# Editing a minibinder against SecB

The target is the preprotein translocase subunit SecB from Halanaerobium.

Target sequence: METINFKDSIIELKNVEYKNIGISQDIIDDIEKDKEFSIEMKTEDNYKIQELNENHVTLEYKRKKYFIPESFYEIEIIVTINYNLECEDPDLDEVKEDIDKNKKQLLLPASTQASLLIAQLTNVDTNKIPDFDPPFYKG

Starting binder sequence: MSEELDPELTEEEEEELEELWEKFHKERNKDILKILLLYRKLQKAKGKDPDEYEEARREFEEARREYLNKMMDFLREFLEIFEEHEVRNRA

Modelled complex:
Amino acid sequence: METINFKDSIIELKNVEYKNIGISQDIIDDIEKDKEFSIEMKTEDNYKIQELNENHVTLEYKRKKYFIPESFYEIEIIVTINYNLECEDPDLDEVKEDIDKNKKQLLLPASTQASLLIAQLTNVDTNKIPDFDPPFYKG
Amino acid sequence: MSEELDPELTEEEEEELEELWEKFHKERNKDILKILLLYRKLQKAKGKDPDEYEEARREFEEARREYLNKMMDFLREFLEIFEEHEVRNRA
């Protein structure tokens, strides 16, 4: 197998989940009791190869947004991205290695859409924390 | 003649992105705490002292605006890393 080329990306939005959590009284009470109280917004990116054959690869990208302790909102976005493979008789194990090595670039169309969607979802409510994550895969 | 995906990020570019993510995450968490504290101040004043409520509301909105400005600055820094990669490999 000489060179693997990933071409002609097609993106599909598969799922959007938004949970309105709010700010619990327990958190408010903890702020008053603990001068060292902290809150952390987390971004978790994951991908998997959903389909791979000699002509085609489908990658599933998932971004999760949440807070520790649980507050404000929780978001999960799932986007798939499809590529055509241009390689005669590809070694599928080598394709998997190339995907992992180049995941930021290969997932960029999906992660960009997830960042834009999350920015829109989190900016509609003036009582919430807006989020503008960078448009590329975290990992 | 084969066609290629854009060249992969170098190890240096990967490290730069990871360092920027860590800095971004840390700064964002500080600002979120500030906004949460102001949200609490706003909730305590609601329905009680109109002057205190309006002041808390103003502070809360300003903190959100400052937060958004910082997030846009970080986004620009992230995009610069990616743009430099593209320029480096556009030949």

All structures here are modeled, and all effects on binding are estimates that no experiment has tested.

## The two helices and the N-terminal loop

Problem: What does L17M, in the binder's first helix, do to the starting design?

Solution: The edit is predicted to be neutral, so the starting design remains the current lead. Methionine rests against target K104 as leucine does, and also reaches target F136. The two hydrophobic side chains are similar in size and appear to do much the same job.

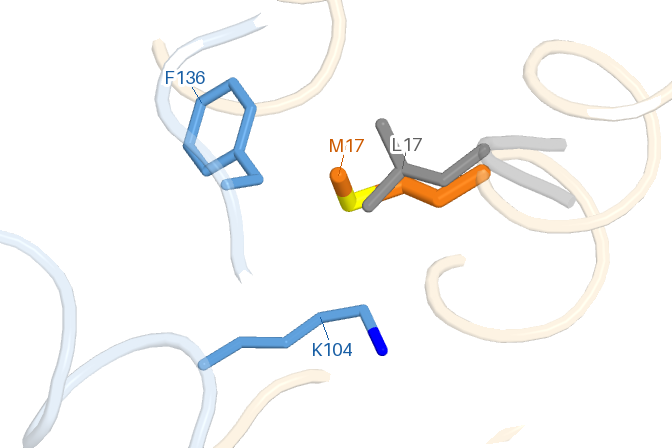
Binder edit L17M, with the old side chain in gray, the new one in orange, and target K104 and F136 in blue. Each close-up shows one of several predicted models, with close polar atoms joined by dashes; the text goes by what most predictions agree on, which may be fewer bonds.

Problem: How does M71F, in the second helix, fare?

Solution: It is predicted to destabilize the complex and is dropped. The methionine only grazes target F132, and the variant cannot be placed reliably, so contacts do not explain the result. A rigid ring may be harder to accommodate here than a flexible chain.

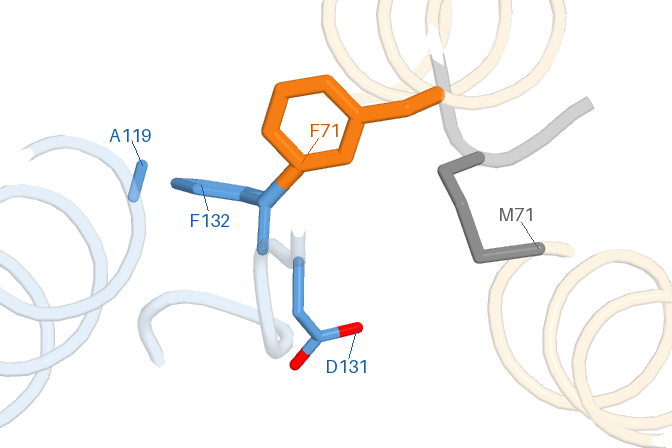
Binder edit M71F with target A119, D131 and F132.

Problem: What follows from E8P, in the loop before the first helix?

Solution: This edit is predicted to be beneficial, and the variant becomes the current lead. Glutamate lies against target K101 and makes a backbone hydrogen bond to target Q105. Proline gives up that bond, keeps the K101 contact and adds target N102. Its ring restricts the backbone, which may hold the loop in a shape that suits this surface.

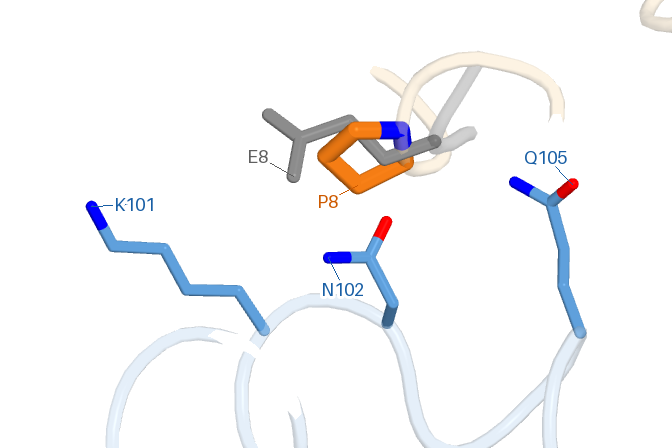
Binder edit E8P with target K101, N102 and Q105.

## Along the target's C-terminal loop

Problem: What is the effect of Y67G, in the binder's second helix?

Solution: The change is predicted to be deleterious, and tyrosine stays. It covers target I129 and P130 and forms a hydrogen bond to the P130 backbone, whereas glycine makes no lasting contact. Losing those interactions probably accounts for the result, perhaps together with glycine's tendency to loosen helices.

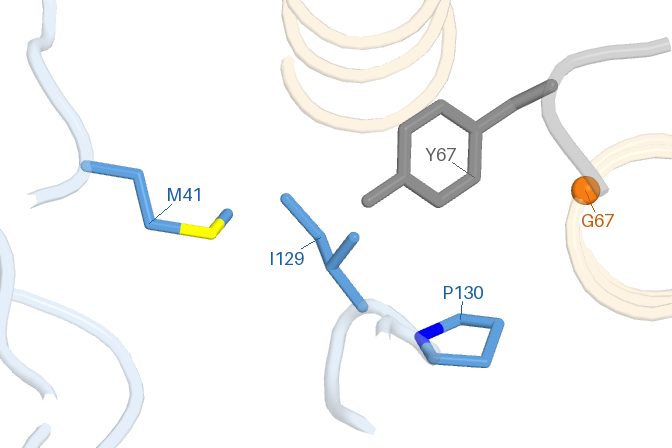
Binder edit Y67G with target M41, I129 and P130.

Problem: Farther along that helix, what does L79F do?

Solution: Predicted stability is essentially unchanged, and the edit is not kept. Leucine already meets target F136, and phenylalanine extends the contact to target P135. The larger side chain touches more of the target but seems to add little that matters.

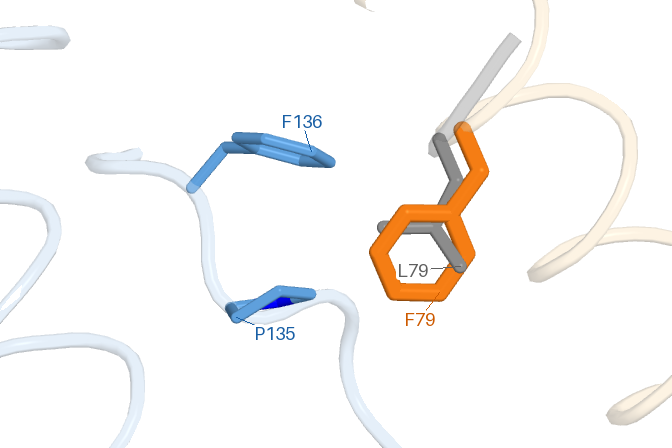
Binder edit L79F with target P135 and F136.

Problem: How does the complex respond to R28Q, in the first helix?

Solution: The edit is predicted to be neutral, so the current lead keeps arginine. Both side chains lie against target M41. Arginine forms salt bridges with target D131 and D133 but sits near the positive charge of target K65. Glutamine makes a hydrogen bond to D131 instead, and relief from repulsion may offset the lost salt bridges.

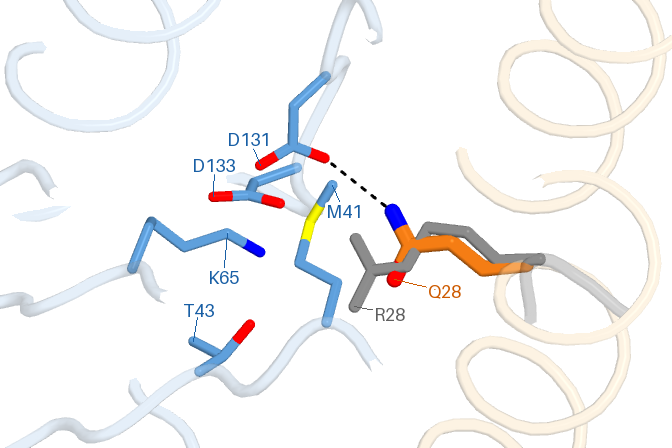
Binder edit R28Q with target M41, K65, D131 and D133.

Problem: What happens with F78E, in the second helix?

Solution: Glutamate is predicted to destabilize the complex and is discarded. Phenylalanine sits against target P134 and F136, while glutamate retains only F136. A charged group is costly to remove from water, and it likely makes a poor substitute for a broad ring on this nonpolar patch.

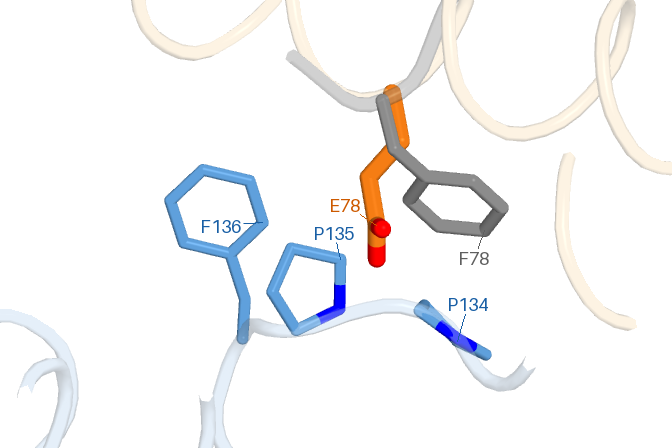
Binder edit F78E with target P134, P135 and F136.

Problem: What does H25E, in the first helix, change?

Solution: It is predicted to stabilize the complex and joins E8P in the current lead. Histidine only brushes target M41, whereas glutamate forms a salt bridge with target K138. Giving an underused position a charged partner is a plausible explanation, although other contacts also rearrange, including a new hydrogen bond from binder R28 to target T43.

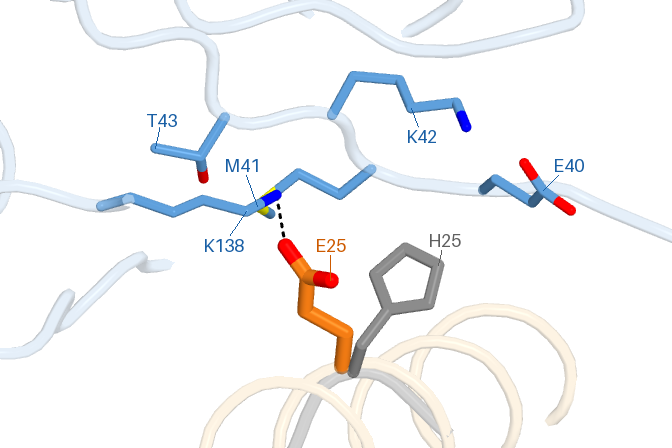
Binder edit H25E with target M41, T43 and K138.

## Around the ends of the interface

Problem: How does R64K, in the second helix, compare with the current lead?

Solution: The two are predicted to be about equally stable, so the edit is left out. Arginine contacts target T126 and P130 and donates a hydrogen bond to the backbone of target K128. Lysine stays against P130 and bonds to the T126 backbone instead, apparently an even exchange.

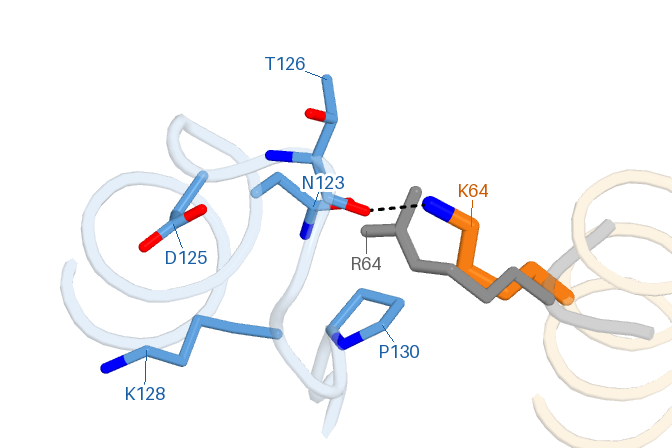
Binder edit R64K with target T126, K128 and P130.

Problem: What comes of F82I, late in the second helix?

Solution: A neutral effect is predicted, and phenylalanine is retained. Either side chain rests on target F136, which suggests that a hydrophobic group can serve at this position without being aromatic.

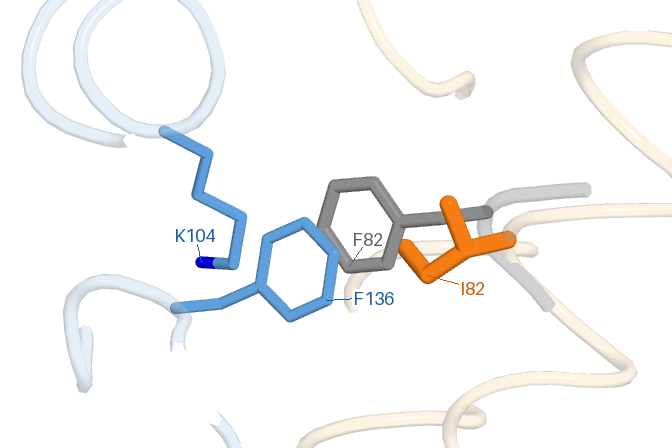
Binder edit F82I with target K104 and F136.

Problem: What does R40K do, toward the end of the first helix?

Solution: The swap is predicted to make little difference and is not carried forward. Lysine reproduces arginine's contacts with target I28 and E32, including the salt bridge to E32. A long chain with a positive tip seems to work in either form.

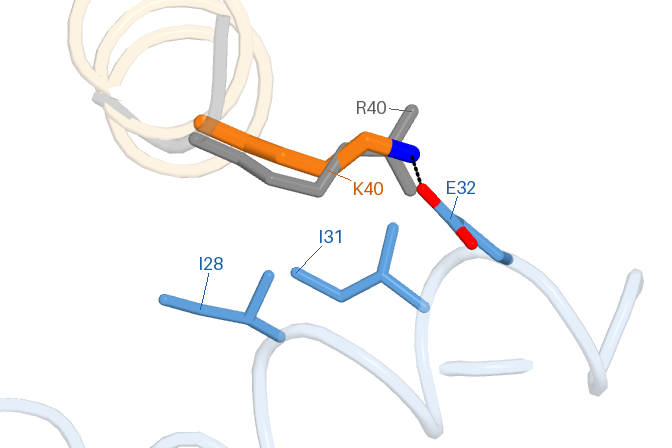
Binder edit R40K with target I28, I31 and E32.

Problem: Back in the second helix, how does F78L fare?

Solution: Leucine is predicted to be deleterious, so phenylalanine stays. Both touch target P134 and F136, so their partners alone do not explain the difference. Nearby packing changes, with binder F24 losing target P134 and binder L75 gaining it. Since glutamate and leucine both fall short, the size and flat shape of the ring probably matter beyond hydrophobicity alone.

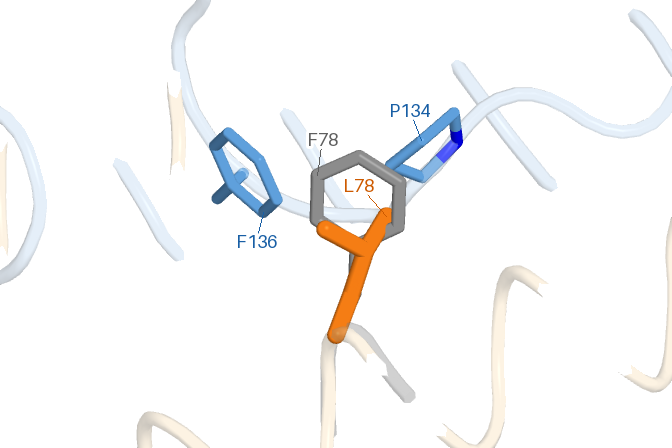
Binder edit F78L with target P134 and F136.

Problem: What is the effect of L5I, in the binder's N-terminal loop?

Solution: It is predicted to be neutral, leaving the current lead as it is. Leucine contacts target L106, while isoleucine meets target F6 instead. This part of the loop may be able to settle against either hydrophobic neighbor.

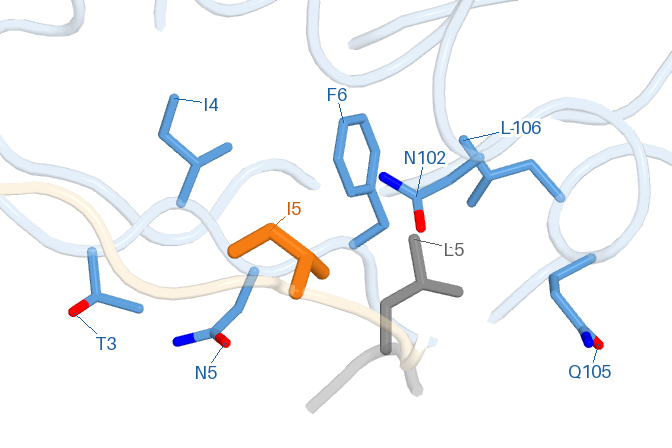
Binder edit L5I with target F6 and L106.

Problem: In the second helix, what follows from R64Q?

Solution: The prediction shows no appreciable change, and arginine remains. Glutamine gives up the packing against target T126 and P130 but forms hydrogen bonds to the backbones of target T126 and K128. Together with the lysine variant, this suggests that a hydrogen bond donor suffices here, with or without a charge.

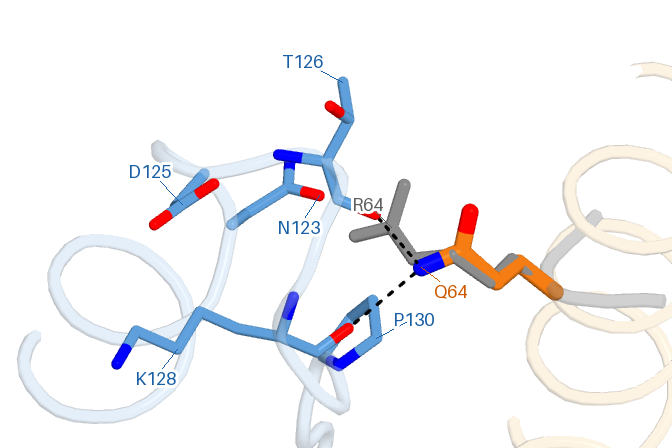
Binder edit R64Q with target T126, K128 and P130.

## Where the first helix meets the target's strands

Problem: What does N29A, midway along the first helix, do?

Solution: Alanine is predicted to be beneficial and enters the current lead alongside E8P and H25E. Asparagine contacts target E40 and forms a hydrogen bond to the backbone of target M41. Alanine loses that bond but nestles against target I39, E40 and F67.

The binder also shifts on the target. Binder E25 gains a hydrogen bond to the backbone of target T43, while binder R28 loses its salt bridge to target D133. The small, helix-favoring side chain may let the helix seat better, so the predicted gain need not come from its own contacts alone.

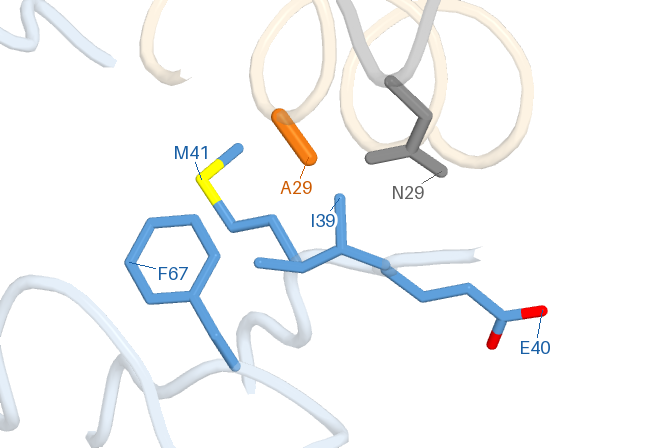
Binder edit N29A with target I39, E40, M41 and F67.

Problem: At the same position, what does A29L do?

Solution: It is predicted to destabilize the complex severely, and alanine is kept. Leucine still touches target I39 and picks up target M41, but loses target E40 and F67. The binder moves again, and its distant L5, P8 and L9 lose contact with target N102, K101 and K104, respectively. With alanine ahead of both asparagine and leucine, limited room is the likely constraint.

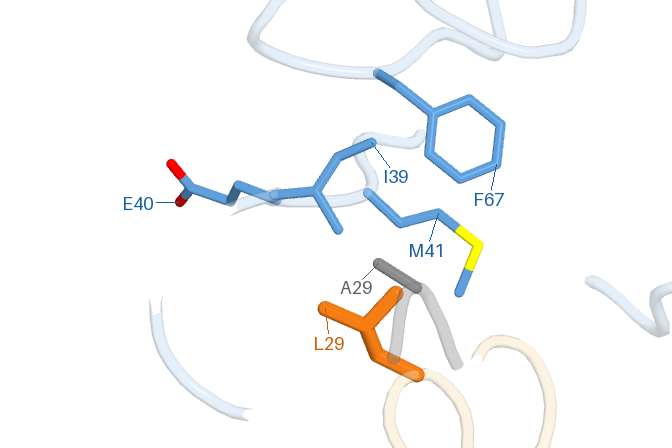
Binder edit A29L with target I39, E40, M41 and F67.

## The interface as a whole

The best design carries E8P, H25E and N29A. It is predicted to form a far more stable complex than the starting design, and its interface is modeled with confidence.

Final binder sequence: MSEELDPPLTEEEEEELEELWEKFEKERAKDILKILLLYRKLQKAKGKDPDEYEEARREFEEARREYLNKMMDFLREFLEIFEEHEVRNRA

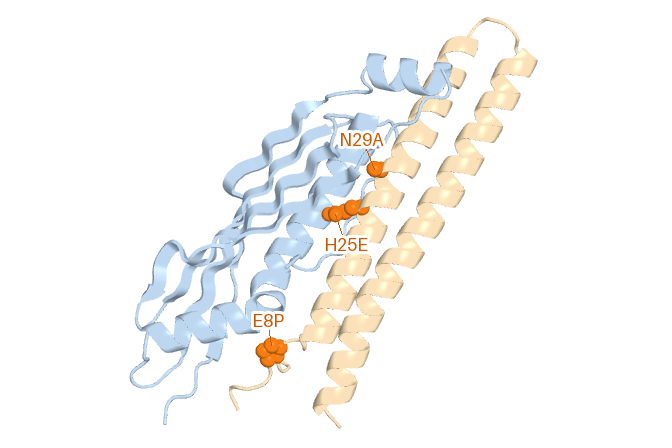
The final complex, with the target in pale blue, the binder in pale orange, and the side chains changed by E8P, H25E and N29A as orange spheres.

The predictions favor a binder that covers the target's C-terminal loop with aromatic side chains: Y67 on target I129 and P130, and F78 on target P134 and F136. They also favor proline at binder position 8, glutamate at 25 within reach of target K138, and a small side chain at 29 against the strands. In the final model, binder W21 and F24 add packing on target P134, and binder I32, L33 and L36 gather around target F72, though no variant tests these positions.

Other binder positions appear more tolerant. Positions 5, 17, 79 and 82 accept the hydrophobic alternatives tried, 40 accepts arginine or lysine, and 28 and 64 accept a hydrogen bond donor with or without a charge. The predictions argue against stripping the side chain from 67, replacing the ring at 78 with a charged or smaller aliphatic group, placing phenylalanine at 71 and, above all, adding bulk at 29.